The surface we are looking at belongs to a YbjN domain-containing protein from Corynebacterium. It consists of one face of a helix, a neighboring strand and the adjoining loops, and a 63-residue minibinder lies across it.

Here is the target: MDVPTAISIERVVKEMKSLEITLHITPTGPSVGFANINGFNFQFIVLPSVLIARADRYLSETKSDPRIYLASNEVNNRTVRGGIFVVDNSAAPIMRAEVDICSAAGLTDSQLHMCLSNSVNDVLDLQHSWAKATAI

And here is the starting binder: GLTPEEFVRRYFSPRSVHLNRELLGPGADVVLAFFRERFPDLTREEFLEIIEALEEEYYEARR

The target's helix presents Pro66, Tyr69 and Leu70, then turns polar with Ser72, Asn73, Asn76 and Asn77. Its strand contributes Phe85 and Val86. Each variant makes one or more swaps in the binder and is compared with the running best, initially the starting design. All the structures are predictions, and every verdict on binding is computed from them rather than measured.

We begin with Y11N, which is predicted to be tolerated, with no clear gain or loss. Tyr11, in the binder's first helix, rests against the target's Leu70 and hydrogen-bonds through its backbone to the target's Asn73. Asparagine does both as well, so the ring seems dispensable. The running best keeps its tyrosine.

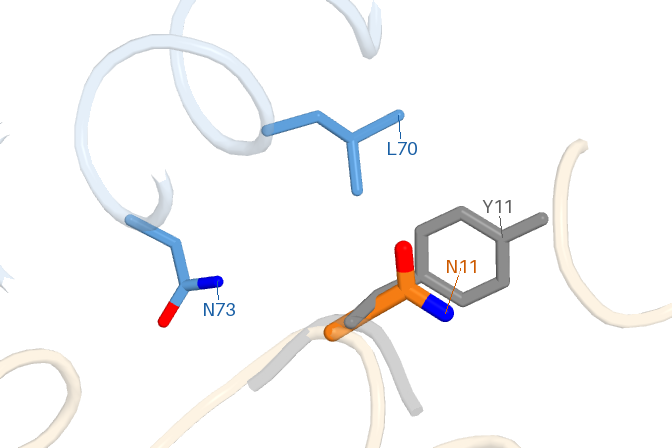
Y11N beside the target's Leu70 and Asn73, with the old side chain in gray, the new one in orange and target residues in blue. Each close-up shows one of several predicted models, with close polar atoms joined by dashes; only those that persist from model to model count as bonds in the text.

N20V is predicted to weaken binding greatly. From a binder loop, Asn20 nestles against the target's Tyr69 and Phe85 and hydrogen-bonds to Ser72 and the Val86 backbone, linking helix and strand. With valine, the binder cannot be placed reliably, plausibly because a hydrocarbon side chain cannot make those bonds.

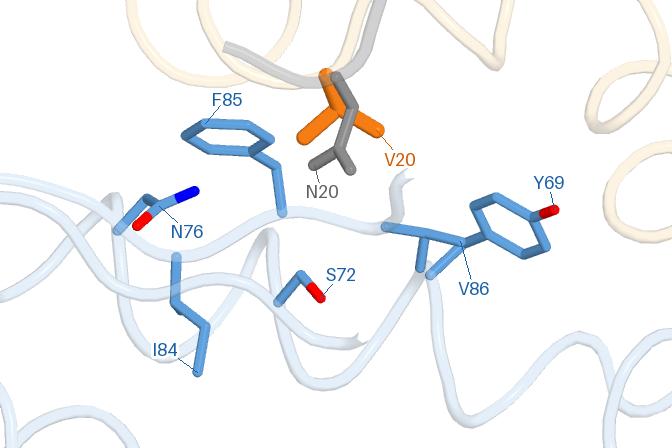
N20V among the target's Tyr69, Ser72, Phe85 and Val86.

Next comes G27A+F34V, expected to be a much weaker binder. Both positions are in the binder's third helix, where Gly27 grazes the target's Tyr69 and Asn89, and Phe34 covers the target's Pro66 and Leu70. No dependable arrangement emerges. Alanine might crowd its site, or valine might fall short of its partners, but we cannot separate the two.

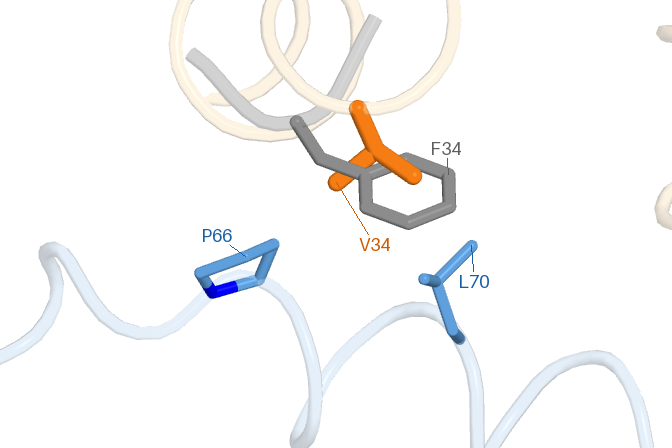
F34V next to the target's Pro66 and Leu70.

R15F+L19S is computed to be highly unfavorable. In the binder's second helix, Arg15 hydrogen-bonds to the target's backbone at Asn76, Thr79 and Gly82, while Leu19 leans on the target's Asn76 and Phe85. The variant gives up both a hydrogen-bond donor and a hydrophobic side chain, and either loss could explain why its placement becomes uncertain.

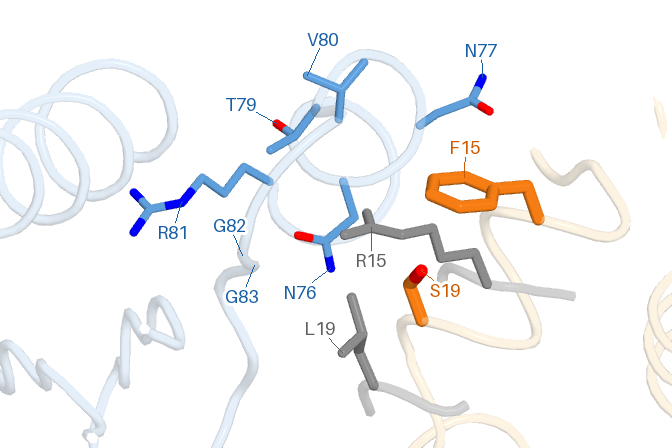
R15F+L19S with target residues including Asn76, Thr79 and Gly82.

R15F+P26T is also expected to hurt badly, again without a trustworthy model of the complex. The binder's Pro26, in the third helix, only brushes the target's Asn89. Suspicion falls on the shared Phe15, whose ring cannot replace arginine's hydrogen bonds, although neither pair tests it alone.

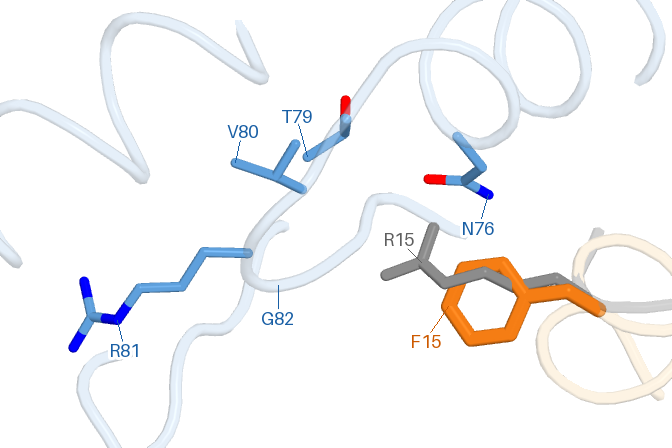
R15F near the target's Asn76 and Thr79 through Gly82.

R15S changes that position by itself, and it is predicted to weaken binding, though less severely than those pairs. Where the binder sits is again unclear. Serine can donate a hydrogen bond, but it is probably too short to reach the stretch of target backbone that arginine does.

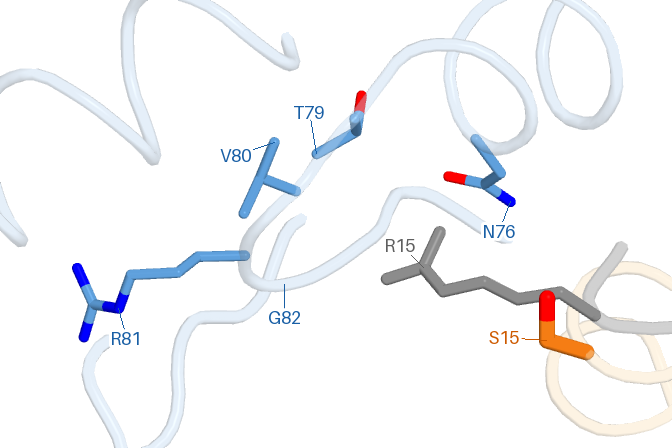
R15S with the target's Asn76, Thr79 and Gly82.

Now take F12Q, which is predicted to be very damaging. Phe12, in the loop after the binder's first helix, lies against the target's Tyr69, Leu70 and Asn73. Glutamine yields no convincing complex, perhaps because a polar amide is a poor partner for this largely hydrophobic patch.

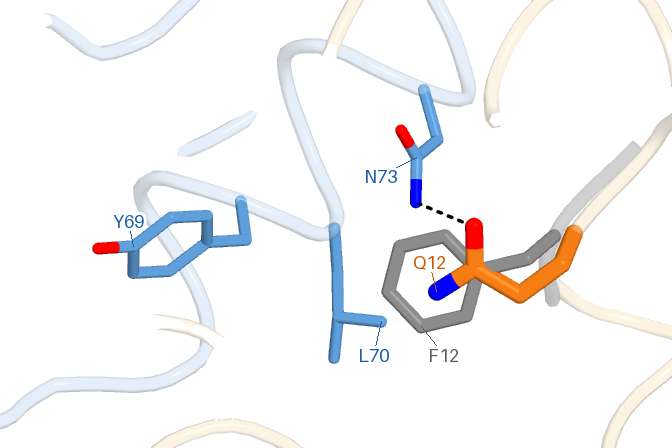
F12Q facing the target's Tyr69, Leu70 and Asn73.

At the same position, F12L is expected to make little difference. Leucine only skims the target's Leu70 and Asn73, while the binder's Ser13 gains a hydrogen bond to that asparagine. Set beside glutamine, this suggests that hydrophobic character matters more than the ring itself. Phe12 stays in the running best.

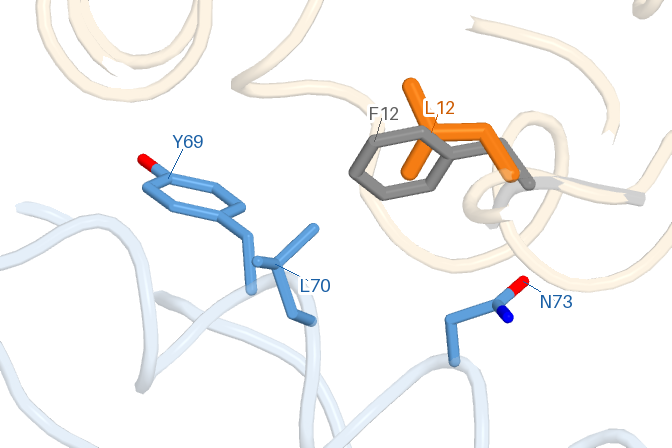
F12L facing the target's Tyr69, Leu70 and Asn73.

With N20F, we get a variant expected to be a far weaker binder. A ring might seem a natural neighbor for the target's Tyr69 and Phe85, yet the binder finds no reliable position. The likely costs are extra bulk and the loss of asparagine's bonds to the target's Ser72 and Val86.

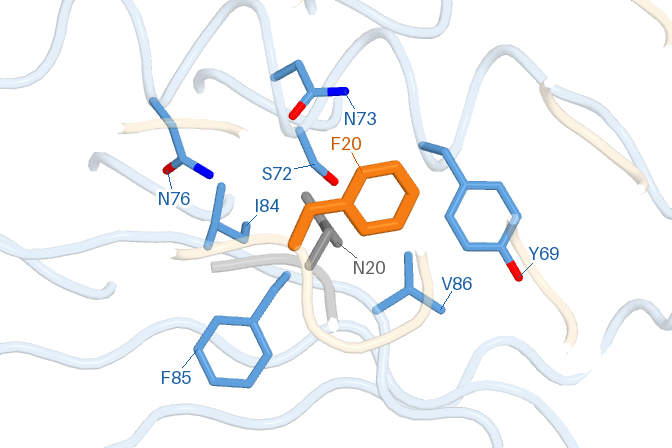
N20F among the target's Tyr69, Ser72, Phe85 and Val86.

E22I is computed to be strongly unfavorable. Glu22, near the start of the binder's third helix, sits against the target's Tyr69 and Val86. Isoleucine could in principle pack there, but the predicted complex is too uncertain to show what happens. Simply adding hydrophobic surface appears not to be enough.

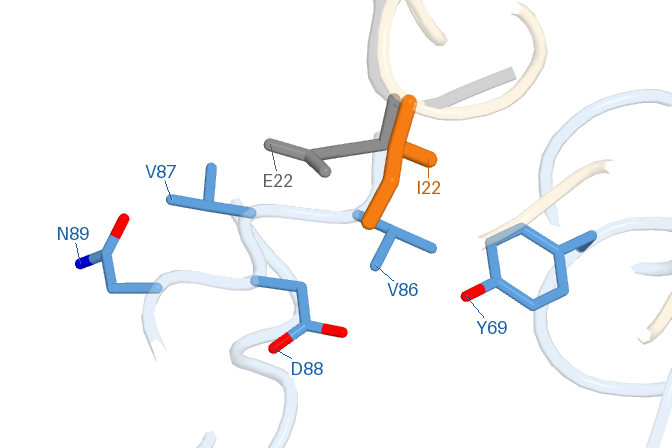
E22I beside the target's Tyr69 and Val86 through Asn89.

E22P+P26K is predicted to strengthen binding, and it becomes the running best. Pro22 keeps the contacts with the target's Tyr69 and Val86 and adds Asp88, while Lys26, like the proline before it, hardly meets the target's Asn89. Meanwhile, the binder's Arg15 loses its bonds to the target's Asn76 and Thr79, and the binder's Leu19 slips off that asparagine. Proline often suits the start of a helix and disturbs later turns, so either swap could be contributing.

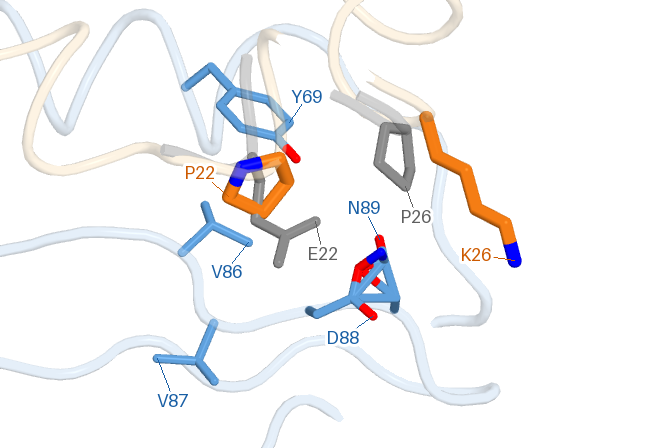
E22P+P26K with the target's Tyr69, Val86, Asp88 and Asn89.

On this new background, N20M is expected to hurt a great deal. Methionine is flexible and unbranched, but it too leaves the binder's position unresolved. Like valine and phenylalanine, it lacks the amide that presumably secures the target's Ser72 and the Val86 backbone.

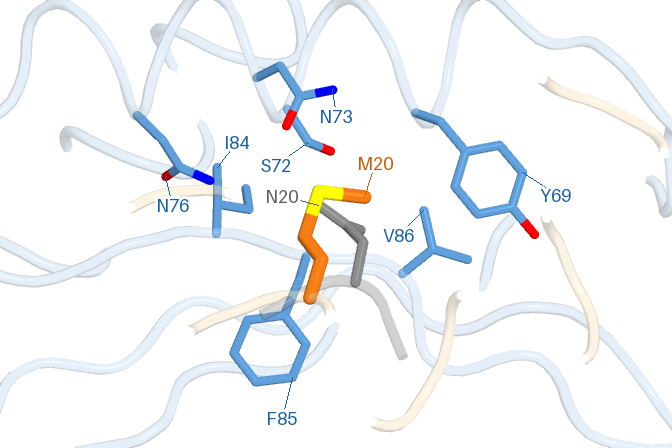
N20M among the target's Tyr69, Ser72, Phe85 and Val86.

K26Q is predicted to weaken binding sharply. Both side chains make only glancing contact with the target's Asn89, and the binder's Arg15 even regains its bond to the backbone of the target's Asn76, so the contacts do not explain this. Losing a positive charge in the region of the target's Asp88 is one possibility.

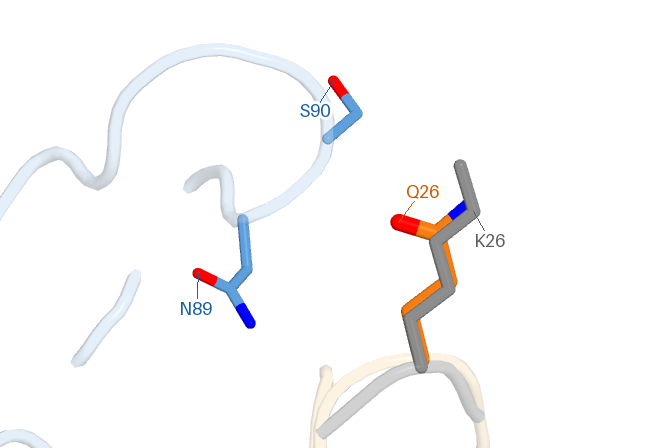
K26Q near the target's Asn89 and Ser90.

Then we have L24R, which is predicted to be advantageous and is carried forward. At this position in the binder's third helix, neither leucine nor arginine holds a consistent contact with the target. The effect may come through charge or the binder's own conformation, but the contacts offer no explanation.

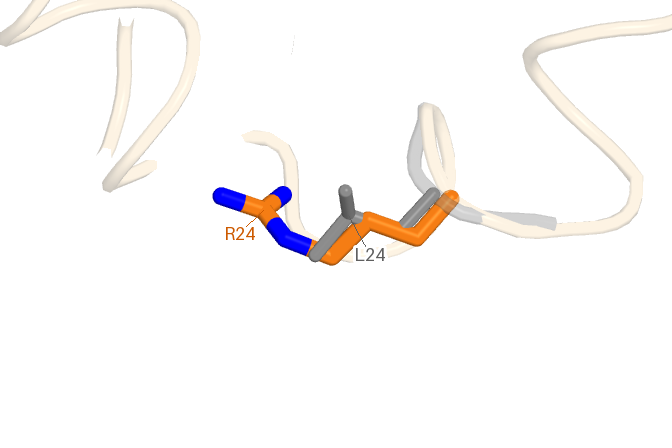
L24R, with no target residue close enough to be drawn.

P22E restores the original glutamate, and it is expected to hurt. Glu22 touches the target's Tyr69 and Asp88, as proline does, but trades Val86 for Val87, and the binder's Asn20 comes away from Tyr69. Some things are gained: the binder's Arg15 recovers its bonds to the target's Asn76 and Thr79, and its Lys26 forms a salt bridge with the target's Asp88. Even so, the prediction favors proline, perhaps because it steadies the packing around Asn20, and Pro22 stays.

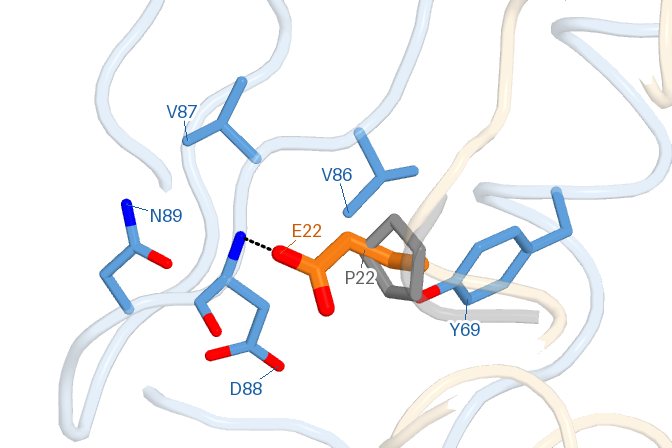
P22E beside the target's Tyr69, Val86, Val87 and Asp88.

For S13Y, the computed effect is very unfavorable. In its binder loop, Ser13 hydrogen-bonds to the target's Asn77 and, through its own backbone, to Asn73. Tyrosine loses these bonds and merely rests on Asn77. New packing appears, with the binder's Ser16 and Val31 meeting the target's Asn76 and Pro66 respectively, but it apparently cannot compensate.

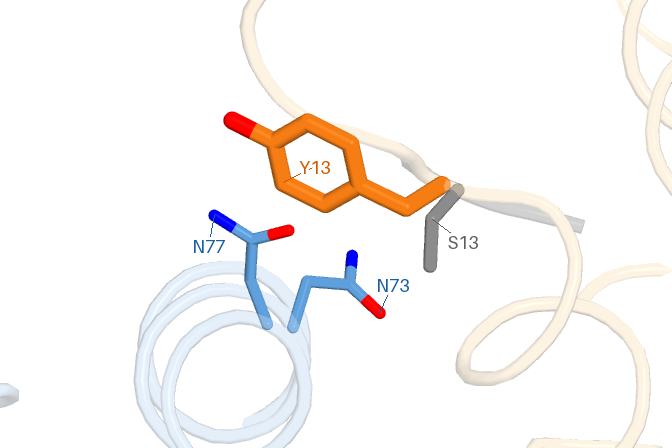
S13Y next to the target's Asn73 and Asn77.

Y11N now returns on the current running best, where it is expected to help and is kept. As before, asparagine preserves tyrosine's contact with the target's Leu70 and its backbone bond to Asn73, so the contacts give no reason for the gain. Since the swap is neutral in the starting design, its value may depend on the surrounding sequence.

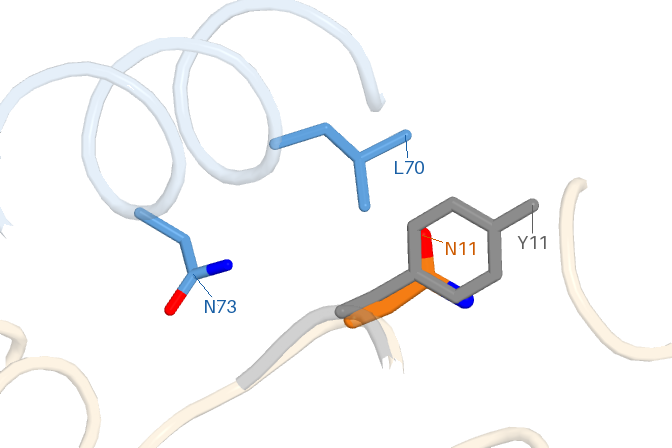
Y11N beside the target's Leu70 and Asn73.

N20D is predicted to be severely damaging. Aspartate has nearly asparagine's shape, and it keeps the packing with the target's Tyr69 and Phe85 and the bonds to Ser72 and Val86. However, the binder's Ser16 loses its hydrogen bonds to the target's Asn73 and Asn76. One reading is that a partly buried negative charge is costly and unsettles the polar contacts nearby.

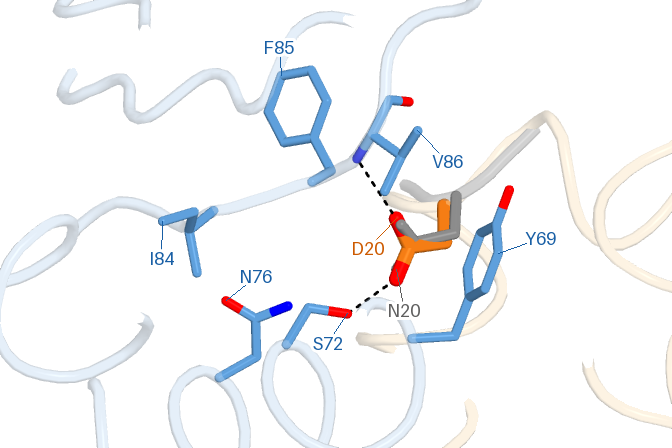
N20D among the target's Tyr69, Ser72, Asn76, Phe85 and Val86.

The best design overall therefore carries Y11N+E22P+L24R+P26K, and it is expected to be a much stronger binder than the starting design, with a confidently modelled interface.

Here is its sequence: GLTPEEFVRRNFSPRSVHLNRPLRGKGADVVLAFFRERFPDLTREEFLEIIEALEEEYYEARR

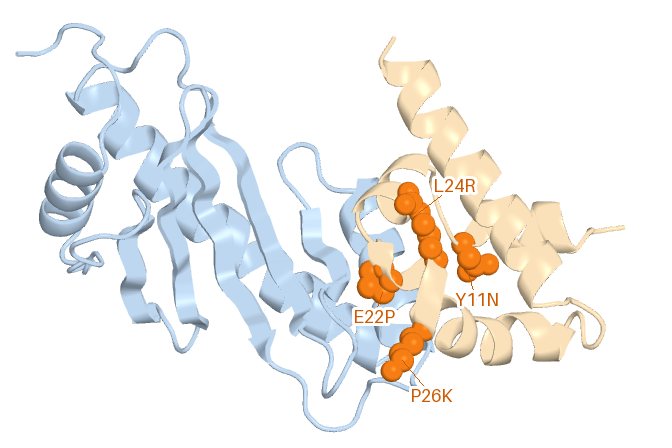
The whole final complex, with the target in pale blue, the binder in pale orange and the side chains that differ from the start as orange spheres.

So what does this target want from a binder? Most consistently, the predictions favor a small, neutral amide, the binder's Asn20, between the target's helix and strand. They favor a hydrophobic side chain at binder position 12, either phenylalanine or leucine. Nearby, the binder's Leu23, Val30, Val31 and Phe34 cover the target's Pro66, Tyr69 and Leu70, and its Leu19 meets the target's Phe85, though none of these is tested alone. The polar end of the target's helix appears to suit hydrogen-bonding partners: the binder's small Ser13 and long Arg15, along with the untested Ser16.

The predictions also favor proline at binder position 22, against the target's Tyr69 and Val86. For reasons the contacts leave open, they prefer Arg24 to leucine, Lys26 to glutamine and, in that setting, Asn11 to tyrosine. They argue against glutamine at binder position 12, tyrosine at 13, serine at 15 and isoleucine at 22, and above all against a hydrophobic or negatively charged replacement for Asn20.